Client: The site I'm looking at has an exposed glycine in a helix, a spot with no side chain to cover the backbone. It belongs to a colicin D immunity protein domain-containing protein from Gammaproteobacteria, and the binder is a nanobody.

The target is: MSMVIIDLAKQLTDSSISGKDFTARFFKLWRSERDSGILGRDDKSLGRCLSLMFGLVDSFTDGPKDHPAELTENELKQEISKLLSSYGYI

The starting nanobody is: QLQLVESGGGLVQAGGSLRLSCTASGSAYWMGWFRQGPGKEREFVASILVALGSTYYADSVKGRFTISRDNAKNTLYLQMNSLKSEDTAVYYCAAQVQPIRSEGFDHWGKGTRVTVSS

Computed backbone of the complex, before any changes:
Amino acid sequence: MSMVIIDLAKQLTDSSISGKDFTARFFKLWRSERDSGILGRDDKSLGRCLSLMFGLVDSFTDGPKDHPAELTENELKQEISKLLSSYGYI
Amino acid sequence: QLQLVESGGGLVQAGGSLRLSCTASGSAYWMGWFRQGPGKEREFVASILVALGSTYYADSVKGRFTISRDNAKNTLYLQMNSLKSEDTAVYYCAAQVQPIRSEGFDHWGKGTRVTVSS
């Protein structure tokens, strides 16, 4: 299940989907996994990656920043790409 | 409760340099520096995504100020070069501990005063 989110994040980094579409689908998948009581993680590295990713996605704004802890679409792409690379997914 | 303690403020001549430090008692997702000049609202200066190391700057300081962090000491730095009188302000260390709340920076130090004389 969690690799579906990694595959979605790759689509953002290669510009196959917009930041707005990515974040909407990301939160939908995240809520679905949380609400279904999805099991403890078999892989702690993946779990840490996804936790950091949640923070990046939660920081995304589609318009002008309201506060400095926000990320534009280009900044989100850059941070997601850096995150995926650091964990070996790209 | 995360605690943030700034140091390194002082009087410096225009064109000079100064380095601010902020010791944190714990971890955060974002850390940053803000400042409040005389008669002005508090404004963003620089920030860092702690785990990823990415840095962001206000346009007014880009190229002159550098934010960095020593992970081992839980210490945030602001290197301020080519200082201008407009940089005179109380500088605040700030942090966002949990991004899930989406409330921006919610932990603040007491500030350290920087005065740039012309």

Consultant: That is target G55, numbering each chain sequentially, with no antibody scheme. Every structure and outcome here is a computed prediction, plausible but not verified by measurement. Each step is compared with the parent, the best design up to that point.

Client: The first step puts S54Y, P99R and I100H into the binder. What happens?

Consultant: Binder S54 hydrogen-bonds to target E79 and K82, P99 rests against target G55, and I100 grazes target D58. The variant is predicted to bind far worse, and has no reliable placement on the target. Larger side chains at 54 and 99 may crowd the helices, but the effects can't be separated.

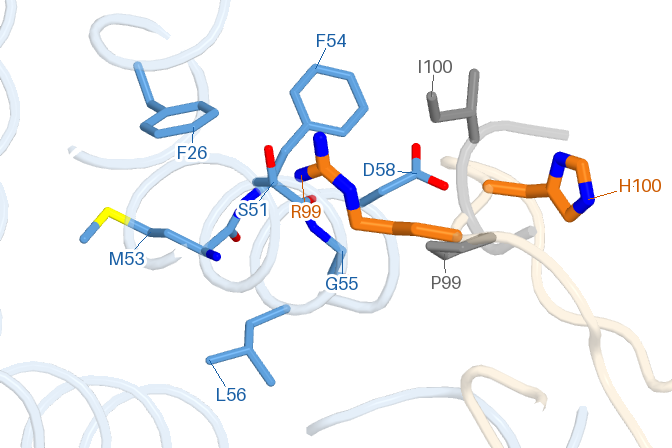
P99R and I100H near target F54, G55 and D58, with old side chains gray, new ones orange and target residues blue. Throughout, dashed lines are the polar contacts of just the one model drawn; a bond that most other predictions lack is treated as absent in the text.

Client: What about W30R?

Consultant: Binder W30 lies against target A69 and L71 and hydrogen-bonds to the A69 backbone. The substitution is predicted to be neutral, so the parent stays. Arginine keeps the A69 interactions and trades L71 for a hydrogen bond to target S59. Binder Y29, P99 and F105 also lose some contact, so gains and losses may cancel.

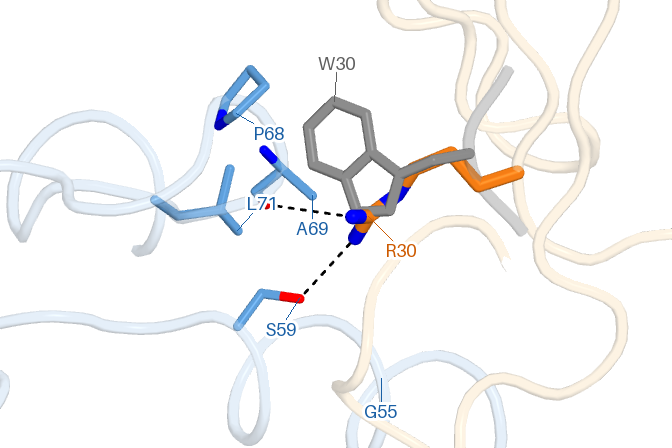
W30R beside target S59, A69 and L71.

Client: And A51V with S54E?

Consultant: Binder A51 touches target L52, while S54 bonds to target E79 and K82. Predicted affinity is much lower, and the binding geometry is uncertain. Glutamate may be repelled by E79, or valine may be too bulky for the alanine's space.

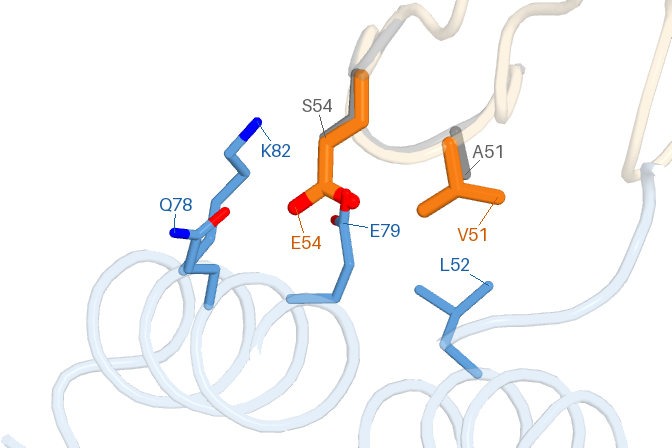
A51V and S54E with target L52, E79 and K82.

Client: How do W30G, L49Y and I100Y fare?

Consultant: Binder W30 covers target A69 and L71, L49 sits against target L56 and E79, and I100 brushes target D58. This combination badly underperforms in silico, with no dependable pose. Plausibly, glycine leaves a gap at the target loop while tyrosine overfills position 49.

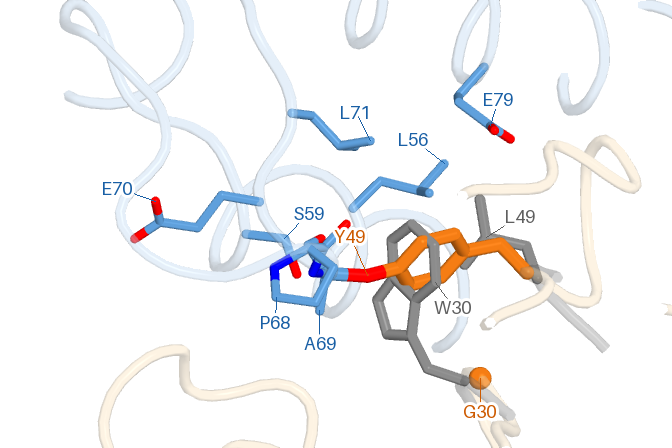
L49Y and W30G among target L56, A69, L71 and E79.

Client: What does Y56R with P99F do?

Consultant: Binder Y56 packs against target L71 and E75 and hydrogen-bonds to E79; binder P99 meets target G55. The pair is predicted to be strongly deleterious. New contacts can't be assigned, but arginine may be a poor replacement for the tyrosine ring, and phenylalanine may not fit so near the helix backbone.

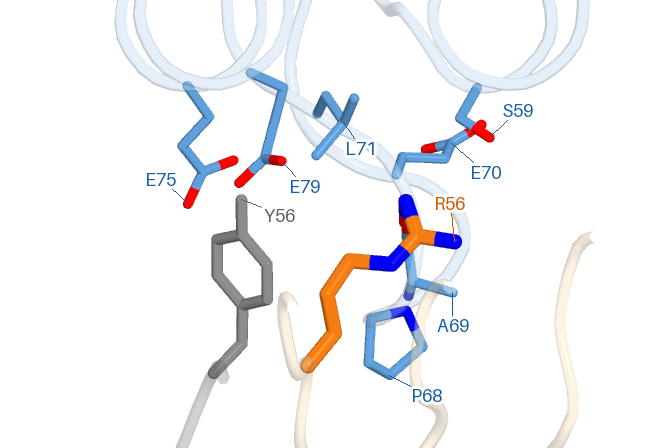
Y56R near target L71, E75 and E79.

Client: And Y29F?

Consultant: Binder Y29 lies over target G55 and hydrogen-bonds to the backbone of target L52 and L56. The substitution is predicted to be beneficial, and it joins the parent. Phenylalanine packs against target G55 and L56 without those bonds, and binder W30 loses its bond to target A69. My inference is that the ring is what matters over the glycine, and that burying the hydroxyl costs more than its bonds repay.

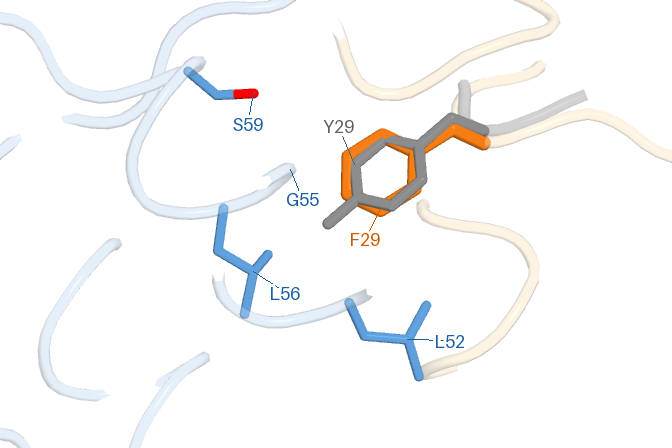
Y29F against target L52, G55 and L56.

Client: Next is Y56T with R101L.

Consultant: Binder Y56 engages target L71, E75 and E79, while R101 leans on target D58 and bonds to it through its own backbone. Predicted affinity falls sharply, and no clear binding mode emerges. Threonine probably lacks tyrosine's reach, and leucine removes a positive charge beside an aspartate. Either could be responsible.

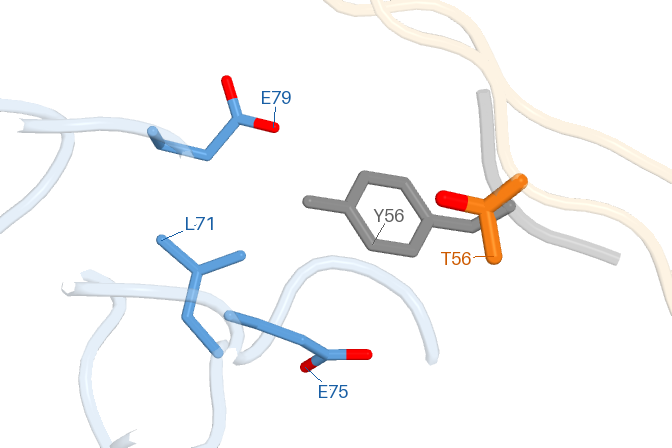
Y56T with target L71, E75 and E79.

Client: What about F29T?

Consultant: Binder F29 covers target G55 and L56. With threonine the design is predicted to bind much worse, and its position on the target is unresolved. This substitution stands alone, which suggests that a small, branched, polar side chain can't supply the broad face that either aromatic ring lays over the glycine.

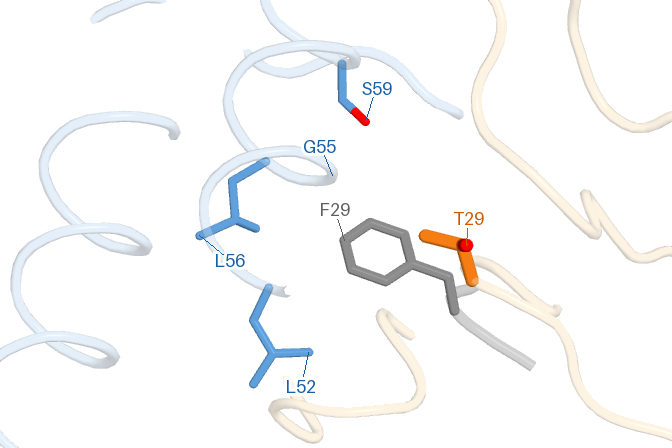
F29T against target L52, G55 and L56.

Client: Suppose A51W, S54E and Y56K come together.

Consultant: Binder A51 contacts target L52, S54 bonds to target E79 and K82, and Y56 meets target L71, E75 and E79. The variant underperforms in silico by a wide margin, leaving no trustworthy contacts to read. Changing serine and tyrosine together probably disrupts the bonding around E79, and tryptophan adds considerable bulk.

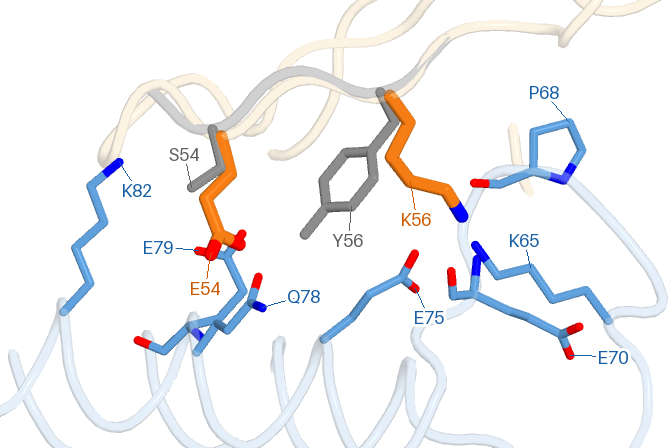
Y56K and S54E near target E75, E79 and K82.

Client: How about L52H, G53D and Y56H?

Consultant: The binder's own L52 nestles against target L56 and L83, its backbone bonded to target K82. Binder G53 just reaches that lysine, and Y56 bonds to target E79. These substitutions are predicted to be highly deleterious, with no settled pose. A polar histidine may suit the target leucines poorly, though losing the glycine's flexibility or the tyrosine could matter as much.

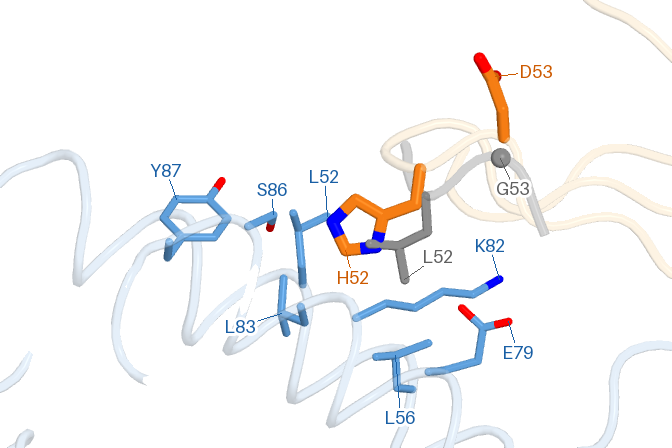
L52H and G53D beside target L56, K82 and L83.

Client: And S54N by itself?

Consultant: The hydroxyl of binder S54 lies within bonding reach of target E79 and K82. Predicted affinity is far lower with asparagine, and the complex can't be modelled convincingly. Being polar is apparently not enough here. Serine's small size and bonding geometry are probably what let it serve both charged neighbours.

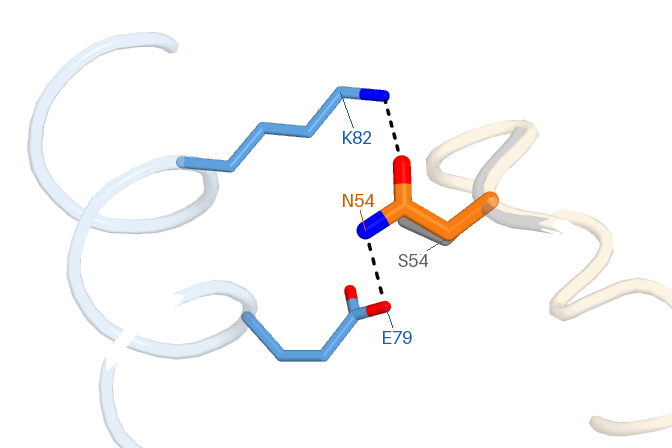
S54N with target E79 and K82.

Client: What comes of Q98L with I100R?

Consultant: Binder Q98 has no persistent contact with the target, and I100 only skims target D58. The pair outperforms the parent in silico, so both are carried forward. L98 still makes no lasting contact, and R100 lightly touches target D58 and H67. Binder W30 regains its bond to target A69, while Y56 slips off target L71. A positive charge near D58 may help, but such faint contacts don't really explain the gain.

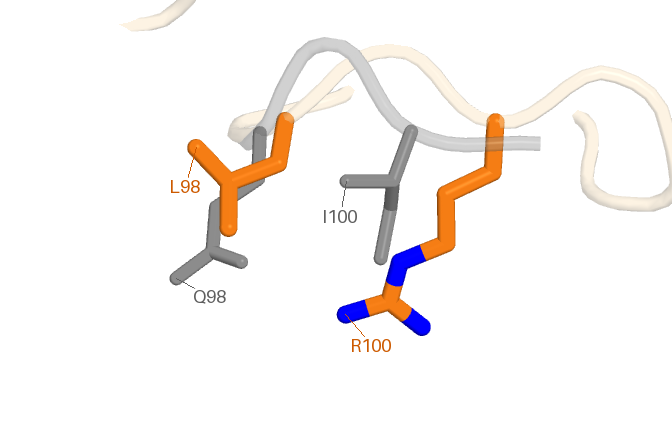
I100R and Q98L, with no target residue close enough to be drawn.

Client: Then F29D, Y56H and P99S?

Consultant: Binder F29 and P99 both touch target G55, with F29 also on target L56, and binder Y56 contacts target E75 and E79. This step is predicted to bind far worse and yields no credible arrangement. Putting a carboxylate where the ring lies is likely costly, although the other substitutions may contribute.

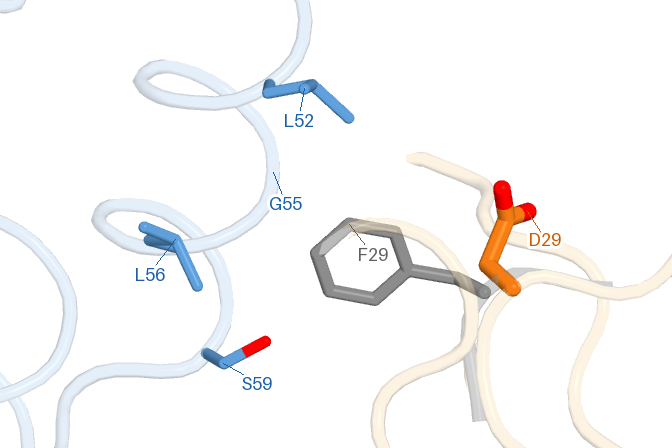
F29D near target L52, G55 and L56.

Client: What about W30R together with V97A and S102G?

Consultant: Binder W30 packs against target A69 and L71 and bonds to the A69 backbone. V97 has no stable target contact, and S102 grazes target H67. Predicted affinity is higher, and this becomes the parent.

R30 keeps the A69 interactions and adds a hydrogen bond to target S59. A97 remains without steady contact, and G102 brushes target D58. Packing is gained between binder F29 and target L52, binder L52 and target K82, and binder Y56 and target L71. Meanwhile binder P99 leaves target G55, F105 leaves target P68, and R101 loses a backbone bond to target H67. Since W30R alone is neutral in the starting design, the benefit may come from the smaller residues letting the binder loop resettle, or from arginine suiting this newer background.

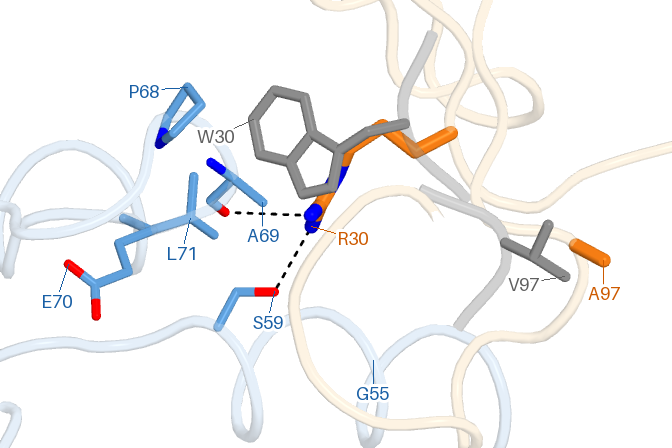
W30R and V97A with target S59, A69 and L71.

Client: And R30M?

Consultant: Binder R30 hydrogen-bonds to target S59 and the A69 backbone, and also packs against A69. Methionine is predicted to be severely deleterious. It retains only the A69 packing. The position seems to need either arginine's hydrogen bonding or tryptophan's broad ring extending to target L71, and methionine offers neither.

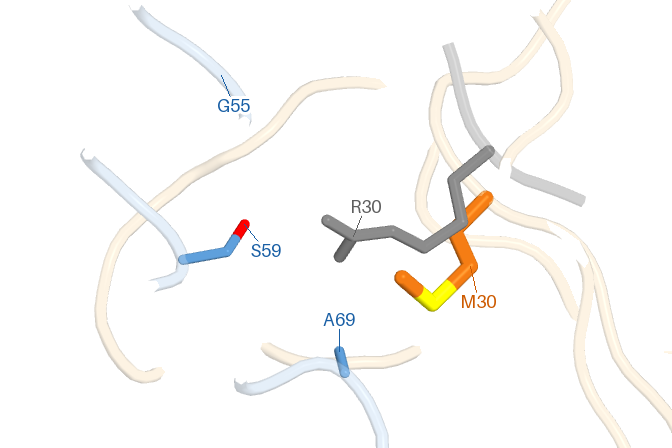
R30M beside target G55, S59 and A69.

Client: What does P99T do?

Consultant: In this parent, binder P99 rests on target S51. The variant is predicted to bind worse, so proline stays. Threonine makes only glancing contact with target F54, although binder F44 picks up target A69 and binder L98 picks up target S51 and L52. Those additions apparently don't compensate, perhaps because proline also holds the binder loop in shape.

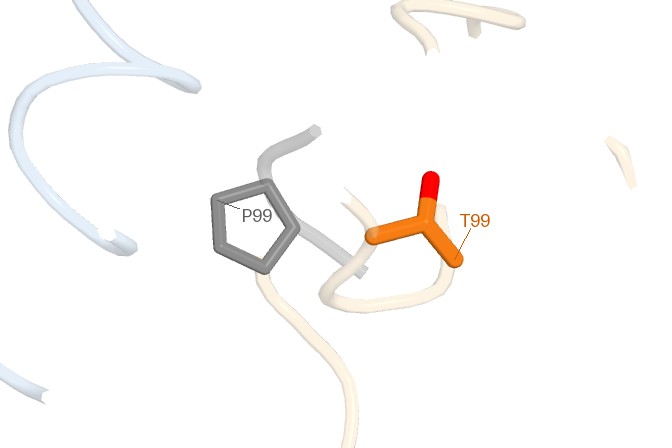
P99T, with no target residue near enough to be shown.

Client: Which design comes out best overall?

Consultant: The one carrying Y29F, W30R, V97A, Q98L, I100R and S102G. It is predicted to bind far better than the starting nanobody, and its interface is modelled with confidence.

Its sequence is: QLQLVESGGGLVQAGGSLRLSCTASGSAFRMGWFRQGPGKEREFVASILVALGSTYYADSVKGRFTISRDNAKNTLYLQMNSLKSEDTAVYYCAAQALPRRGEGFDHWGKGTRVTVSS

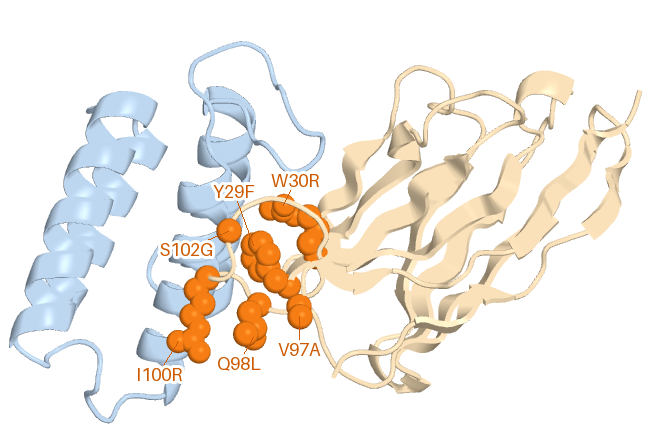
The whole final complex, with the target pale blue, the binder pale orange and side chains that differ from the start as orange spheres.

Client: So what does this target want from a binder?

Consultant: The predictions favor an aromatic ring at binder 29, preferably phenylalanine, over target G55 and L52. At binder 30 they favor arginine bonding to target S59 and the A69 backbone, with tryptophan comparable in the starting design. Target E79 is served by a small serine at binder 54, which also bonds to target K82, and by tyrosine at binder 56. Every variant replacing that tyrosine fares badly, though always with other substitutions present.

Around these, the modelled interface is largely nonpolar on the binder side. Binder L49, A51 and L52 cover target L52, L56 and L83, while binder F34, F44 and F105 meet the target loop at P68 and A69. Proline is favored at binder 99, and arginine near target D58 may help, though its effect is never isolated.

The predictions argue against a small polar residue at binder 29, methionine at 30, a larger side chain at 54 and threonine at 99. Less certainly, since those substitutions come in combinations, they also discourage extra bulk at 49 and 51.